Mutating a nanobody against an LpdD-like protein

The surface covered by the binder was a patch of strands, loops and helices on the LpdD-like chaperone-like domain-containing protein from Brevibacillus. The binder was a nanobody (VHH) of 114 residues. Binding was never measured, and every structure and outcome described here is a computed prediction.

Target sequence: MKKRPFNIEVRRQMMGDDIVYLIGGGVVHIGAVATAYWQDEQVKVELITLPGHKEDQLALECASLACEHQKCTVTAIVGIHIDQASKEEIMLAVKTAREAMHEELFGETK

Starting nanobody: QVQLVESGGGLVQAEGSLRLSCLVSGDVSPEASMGWYRQAPGKQREFVARIRGNGGIMYADSVRGRFTISKDNSKKTLYLQMGSLQPEDTAVYYCRLAYNEEYWGQGTQVTVSS

Predicted structure:
């Protein structure tokens, strides 16, 4: 198992036929929650961002992508915190989380 | 200890029809979502159709109007009626069942010749 920058991980938990993804890194917490679902043949997304947190775009993106691909309701819970992060570190963390989510959705189990 | 066994695949000419079956064994919630996925050589597995425990049905755009998903709870069997088959429908078709855990069958080959 490869170690990702900032210890970024994606964990998957099913709830019935729906899915919850937990996306954490650095000092793990809950920063934003997005739920994507199908209504009228369209993906709709509801977003909750906790005060002082900026994970909302990543949560929205991950929930929407998974909902489109998996054809079910998806909640993405994101909490990635890096103390005094540079712009470059923030960009790397977001890129790493996107890659991890892509591997989870499209990668193969060994 | 849920098991899924697909059947009904085979070779068929374009514009032909096939009916796939998926027999479910073991204790399964009536709330389980059941569906069909397919994988052509060199491609990712893709969604075909799903039916939820409440009866809600979804189809991939590529099969809408040509395929019909149904289930018979008394026989614990999921069906896929496939009509107007085209060579692009050639794939291994997998049965999937989801309720807090995910189960897959081993797949059945469908080959559509021109």
């Amino acid at each position: 198992m490869k170690k990702r920058p900032f210890n970024i991980e994606v964990r998957r938990q099913m709830m019935g036929d729906d899915i919850v993804y937990l996306i954490g890194g650095g000092v793990v917490h809950i920063g934003a929650v997005a739920t994507a679902y199908w209504q009228d043949e369209q993906v709709k997304v509801e977003l909750i961002t906790l005060p002082g947190h900026k994970e909302d775009q990543l949560a929205l993106e991950c929930a929407s992508l998974a909902c489109e691909h998996q054809k079910c309701t998806v909640t993405a819970i994101v909490g990635i915190h890096i103390d005094q992060a540079s712009k470059e570190e923030i960009m790397l963390a977001v890129k790493t989380a996107r890659e991890a989510m892509h591997e989870e959705l499209f990668g193969e189990t060994k | 200890q849920v098991q899924l066994v697909e059947s009904g695949g085979g070779l068929v000419q374009a514009e032909g029809s096939l009916r796939l079956s998926c027999l479910v064994s073991g204790d399964v919630s009536p709330e389980a979502s059941m569906g069909w996925y397919r994988q052509a050589p060199g491609k990712q597995r893709e969604f075909v159709a799903r039916i939820r425990g409440n009866g809600g049905i979804m189809y991939a755009d590529s099969v809408r109007g040509r395929f019909t998903i149904s289930k018979d709870n008394s026989k614990k069997t999921l069906y896929l009626q496939m009509g107007s088959l085209q060579p692009e429908d050639t794939a291994v078709y997998y049965c999937r069942l989801a309720y807090n855990e995910e189960y897959w069958g081993q797949g059945t080959q469908v080959t559509v010749s021109s």

Residues are numbered sequentially along each chain, without an antibody numbering scheme. In each round a script mutated the template, meaning the best design so far, and the variant was compared with it. The starting nanobody, the first template, could not be placed on the target with confidence.

Round 1 introduced R50L/M58V, and predicted affinity improved. The binder now had a defined pose, with L50 and V58, both in CDR2, resting against the target's K71. The hydrocarbon stem of a lysine suits nonpolar neighbors, and removing an arginine may have relieved repulsion from its charged tip. Neither mutation could be credited alone. The pair became part of the template.

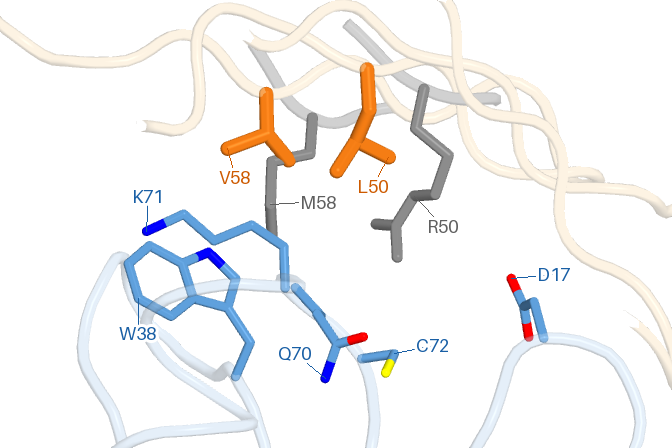
R50L/M58V near target D17, W38, Q70, K71 and C72, with old side chains in gray, new ones in orange and target residues in blue. Throughout, dashed lines are the polar contacts of just the one model drawn; only those that persist from model to model count as bonds in the text.

According to the prediction, R52F in round 2 made the binder much worse at holding the target. In CDR2, R52 had formed salt bridges with the target's D17 and D18 and a hydrogen bond to the backbone of K71. Phenylalanine can supply neither interaction, which probably explains why no reliable pose remained.

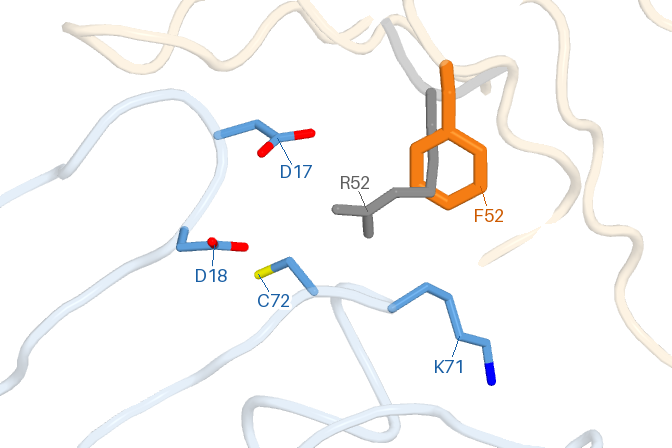
R52F laid onto the earlier pose, near target D17, D18, K71 and C72.

In round 3, the computed binding strength of L50P was far below that of the template. Leucine had lain against the target's K71, whereas the proline variant had no dependable placement. Proline has a shorter reach and restricts the backbone, and either property could have disturbed the fit.

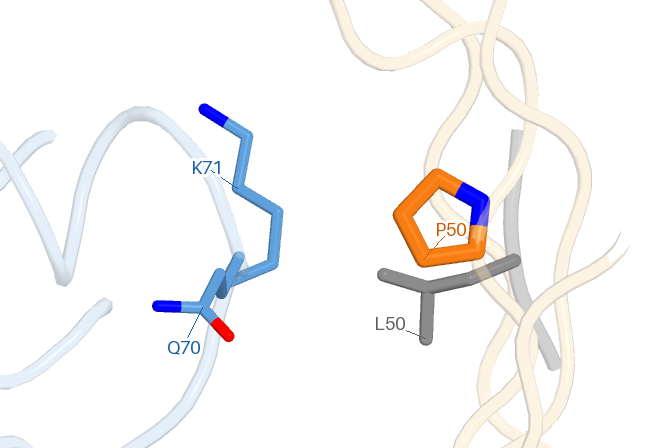
L50P near target Q70 and K71.

With L50F in round 4, modelled binding became much weaker. Phenylalanine kept the position nonpolar, yet the pose that had set leucine against the target's K71 became uncertain. Taken with the proline result, this suggested that the site depended on the size and shape of leucine as well as its hydrophobicity.

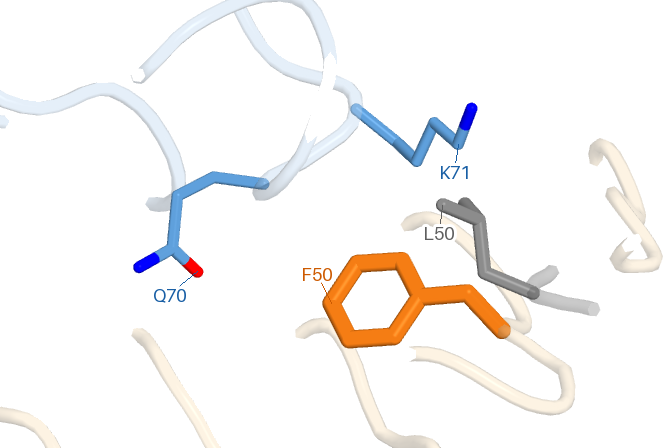
L50F near target Q70 and K71.

Round 5 tested R96L, and predicted affinity fell sharply. R96, in CDR3, had donated a hydrogen bond to the target's Q70. A leucine side chain has no donor, and the complex could no longer be modelled with confidence, so this polar link appeared to help locate the binder.

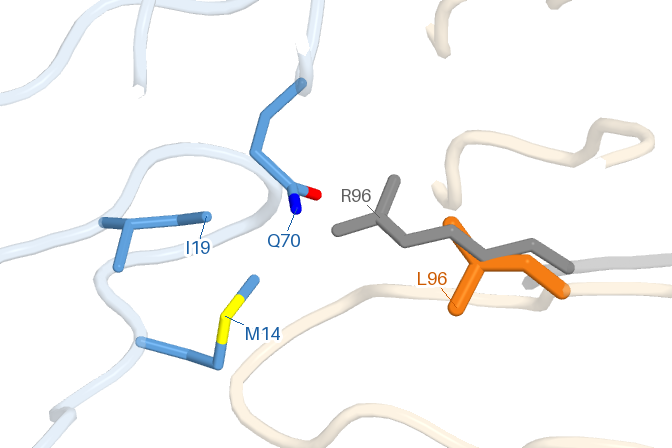
R96L near target M14, I19 and Q70.

Y99G, in round 6, was predicted to leave the binder far less able to hold the target. The CDR3 tyrosine had rested on the target's loop residue G16, and without it no convincing pose emerged. A glycine in the target leaves backbone exposed for a ring to cover. The mutation removed that cover and may also have loosened CDR3.

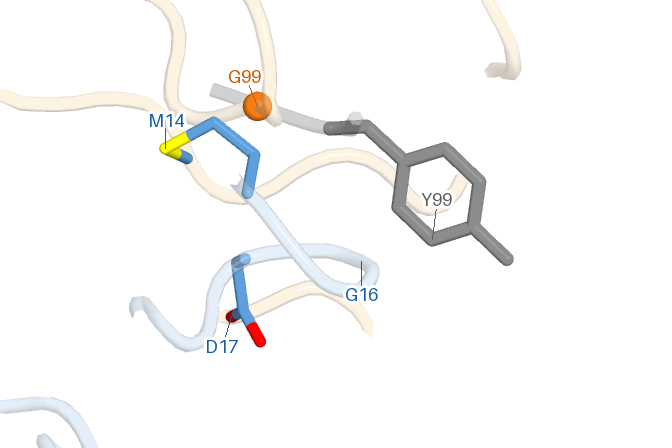
Y99G laid onto the earlier pose, near target M14, G16 and D17.

The R52I variant of round 7 seemed, by computation, to bind far more weakly than the template. Like phenylalanine, isoleucine could not replace the arginine's bonds to the target's D17, D18 and K71 backbone, and the placement was again unreliable. Aromatic and aliphatic groups alike appeared to be poor substitutes at this polar site.

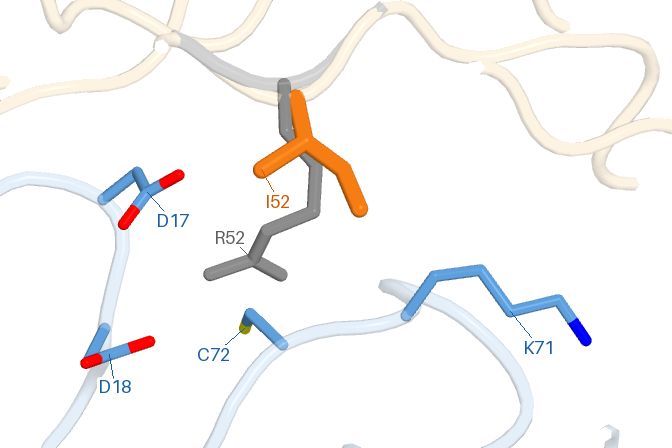
R52I laid onto the earlier pose, near target D17, D18, K71 and C72.

When E102M was made in round 8, predicted binding strengthened. The CDR3 glutamate had formed a salt bridge with the target's R12. Methionine gave that up but stayed against R12 and also reached M14, plausibly a good match for a flexible, nonpolar side chain. In the binder's framework, R45 gained a hydrogen bond to the backbone of target L105, and W104 met target T109. The binder's R52 lost its salt bridges to D17 and D18, so these were evidently dispensable in this setting. E102M was carried forward.

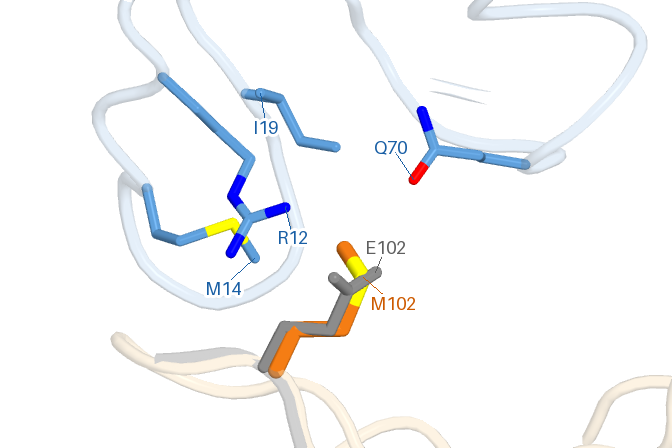
E102M near target R12, M14, I19 and Q70.

Round 9 brought S33R, and predicted affinity declined. The CDR1 serine had touched the target's D17. Arginine kept that contact, added a salt bridge to D17, hydrogen-bonded to the backbones of D17 and Q70, and reached C72. The binder's Y99 and M102 also gained contacts with target D17 and I19, respectively, but its R45 lost the bond to L105. The long side chain may have shifted the binder, although the contacts do not clearly explain the decline.

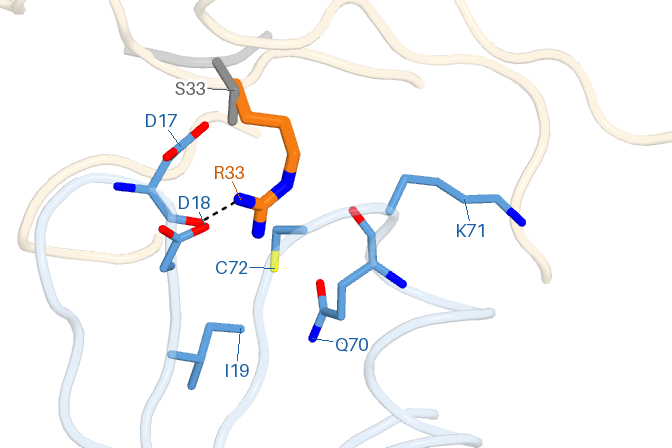
S33R near target D17, D18, I19, Q70, K71 and C72.

The prediction for S33T in round 10 was a binder better at holding the target. Threonine remained against the target's D17 and added a hydrogen bond to it. Its branched side chain may have oriented the hydroxyl better than serine did, without the bulk of arginine. S33T joined the template.

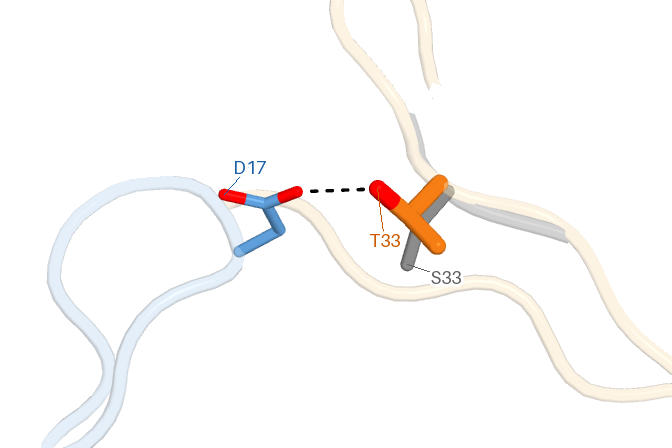
S33T near target D17.

In round 11, the expected binding strength of N54S was about level with that of the template. Neither asparagine nor serine at this CDR2 position made a lasting contact with the target, so the exchange of small polar groups presumably mattered little. The template kept N54.

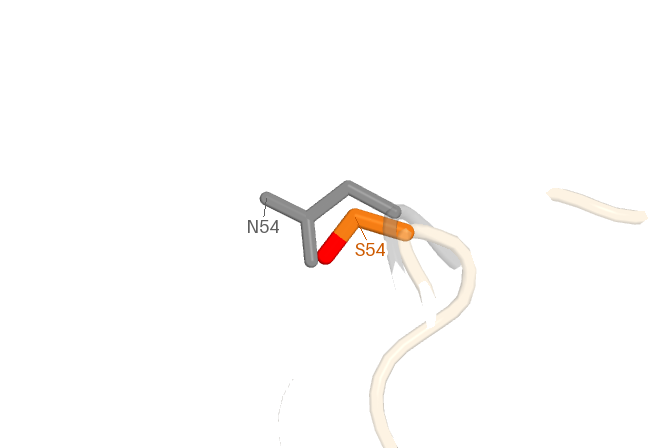
N54S, with no target residue close enough to be drawn.

As for Y99I in round 12, modelled binding weakened. Isoleucine still lay against the target's G16, so the contact alone did not account for the difference. Given the larger loss with glycine, a likely reading was that a branched side chain covered the loop in part, while the flat tyrosine ring covered it better.

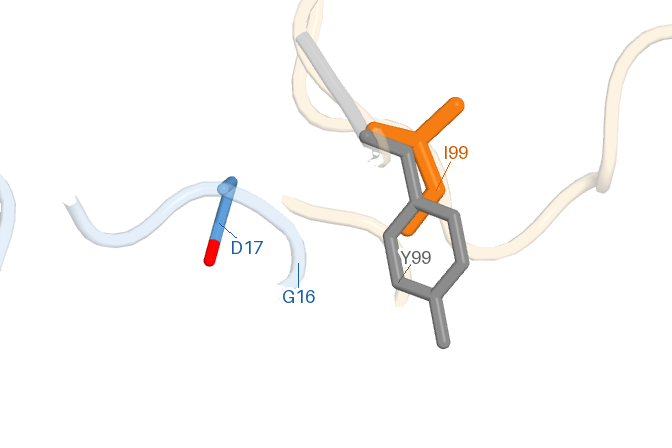
Y99I near target G16 and D17.

Round 13 introduced G56E, and predicted affinity rose. This CDR2 position had no persistent contact with the target as either glycine or glutamate. Elsewhere, the binder's R45 gained contact with target F106 and a hydrogen bond to the backbone of G107. The effect was therefore probably indirect, perhaps through the shape of the loop or the overall charge. G56E was retained.

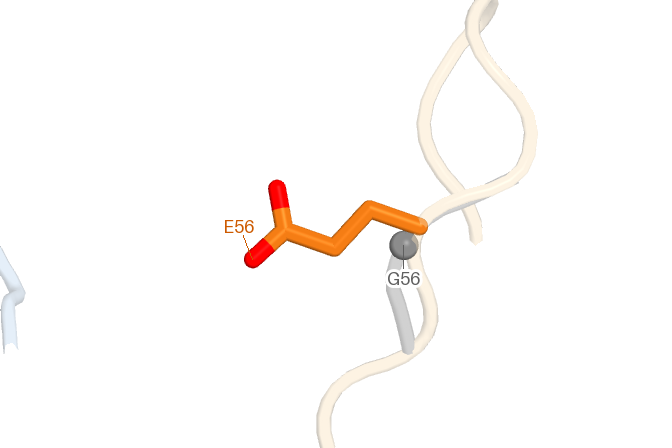
G56E, with no target residue close enough to be drawn.

Round 14 applied R96L to the updated template, and the prediction was a much poorer hold on the target. As in round 5, removing the hydrogen bond to the target's Q70 left no trustworthy pose. The mutations accepted in between had apparently not made the arginine expendable.

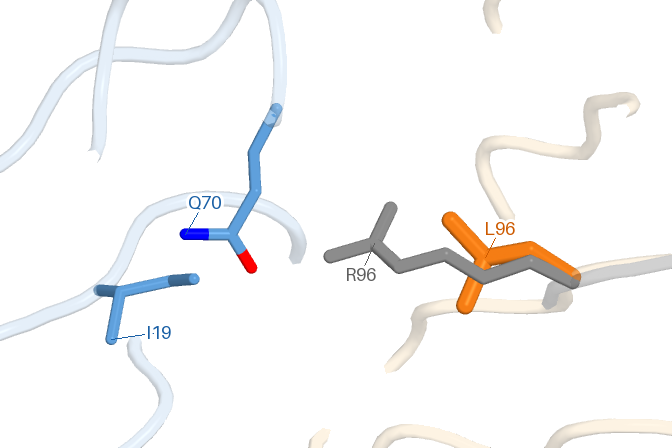
R96L laid onto the earlier pose, near target I19 and Q70.

Computed binding for A98L in round 15 was far weaker than for the template. The CDR3 alanine had sat against the target's D17, and leucine touched both D17 and M14. However, the binder's Y99 came away from target G16, and its R45 lost F106 and G107. The larger side chain seemed to act as a wedge, making a local contact at the expense of others.

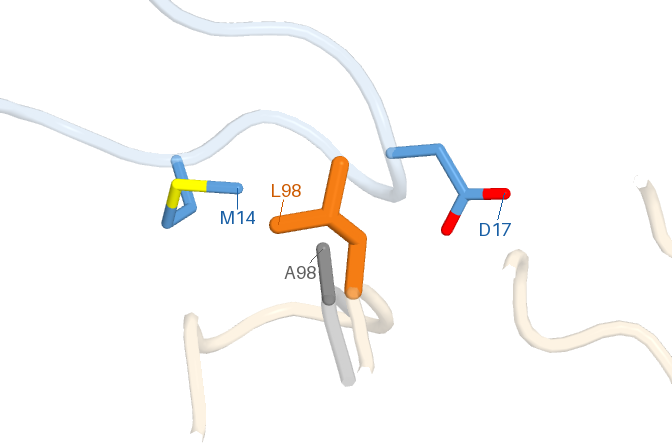
A98L near target M14 and D17.

With A98I in round 16, predicted binding dropped steeply. Where alanine had fitted beside the target's D17, isoleucine, which branches close to the backbone, gave no well-defined complex. Both substitutions pointed to a space with room for little more than a methyl group.

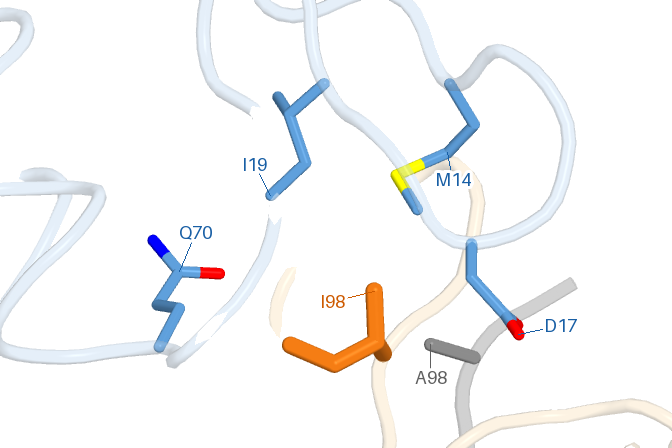
A98I near target M14, D17, I19 and Q70.

Round 17 combined R96W/M102D, and predicted affinity worsened greatly. Tryptophan replaced the arginine bonded to the target's Q70, while a short, charged aspartate replaced the methionine lying on R12 and M14. The pose became uncertain. Losing R96 had been enough to cause this before, so the effect of M102D could not be separated.

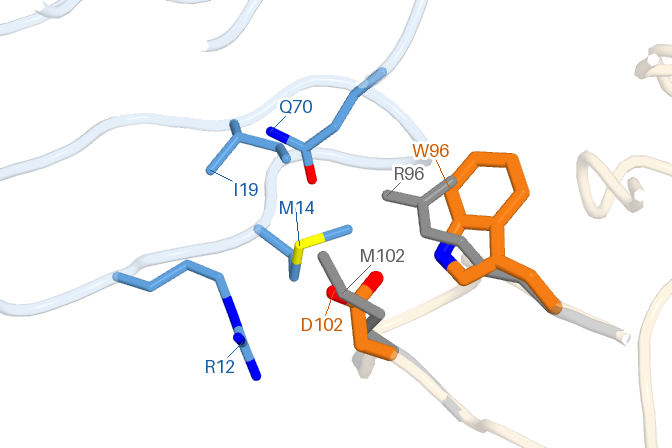
R96W/M102D laid onto the earlier pose, near target R12, M14, I19 and Q70.

According to the model, R52Y/R96S in round 18 left the binder much worse at holding the target. The arginines' hydrogen bonds to the target's K71 backbone and Q70 disappeared, and the binder adopted another pose. There Y52 lay against target E61 and R98 and hydrogen-bonded to H102, while S96 had no stable partner. These contacts belonged to a different arrangement and apparently did not compensate.

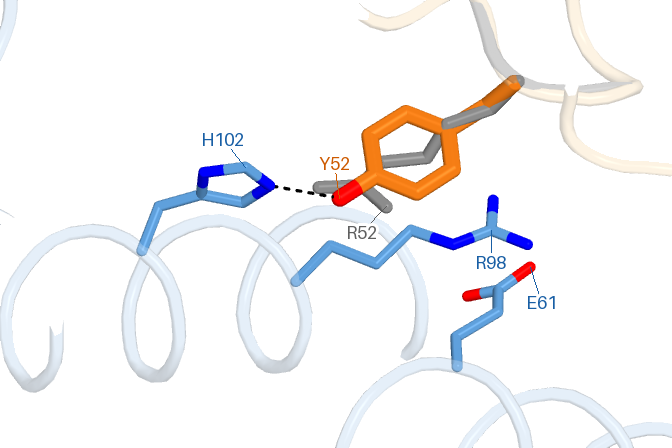
R52Y near target E61, R98 and H102, with the old binder laid onto the new pose.

In round 19, the predicted binding strength of R52D/M102S was far lower than that of the template. The binder again moved. D52 met the target's P5 in place of the K71 backbone, and S102 only grazed I82 and D83, whereas methionine had covered R12 and M14. An aspartate would be expected to repel target D17 and D18 in the former pose, and serine offers little nonpolar surface, but the share of each mutation was unresolved.

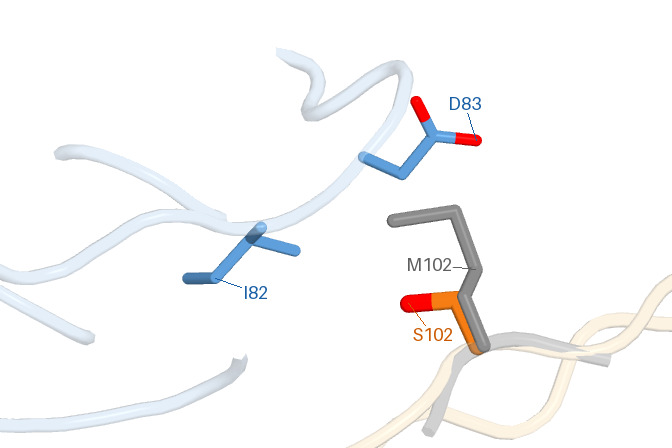
M102S near target I82 and D83, with the old binder laid onto the new pose.

The best design overall was the template from round 13, carrying S33T/R50L/G56E/M58V/E102M. It was predicted to bind far better than the starting nanobody, and its interface was modelled with confidence.

Final nanobody: QVQLVESGGGLVQAEGSLRLSCLVSGDVSPEATMGWYRQAPGKQREFVALIRGNGEIVYADSVRGRFTISKDNSKKTLYLQMGSLQPEDTAVYYCRLAYNEMYWGQGTQVTVSS

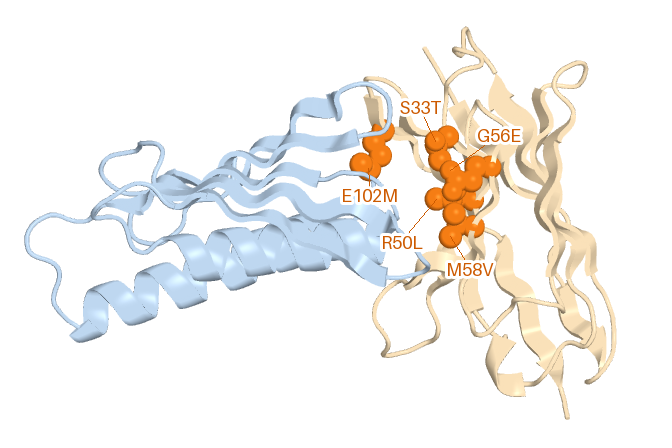
The whole final complex, with the target in pale blue, the binder in pale orange and side chains that differ from the start as orange spheres.

For this target, the predictions favored hydrogen-bond donors directed at Q70 and the backbone of K71, supplied by the binder's R96 and R52. Around K71 they favored nonpolar side chains, namely L50 and the framework's F47, with V58 finally settling against target W38. The target's G16 and D17 loop was best served by a small hydroxyl-bearing residue at binder position 33, alanine at 98 and a tyrosine ring at 99, while N100 hydrogen-bonded to the G16 backbone. Over target R12 and M14, methionine at binder position 102 was preferred to glutamate. Glutamate at 56 was also favored, without a direct contact.

Other framework residues completed the modelled interface, though none was varied. The binder's Y37 bonded to the backbone of target H69, its Q44, R45 and W104 engaged the target's stretch from H102 to T109, and its R64 formed a salt bridge with target E41, near the like charge of binder D61. The predictions argued against replacing R52 or R96, putting proline or phenylalanine at 50, enlarging A98, placing arginine at 33 or removing the ring at 99. Added contacts at one position were not favored when they came with losses elsewhere in the interface.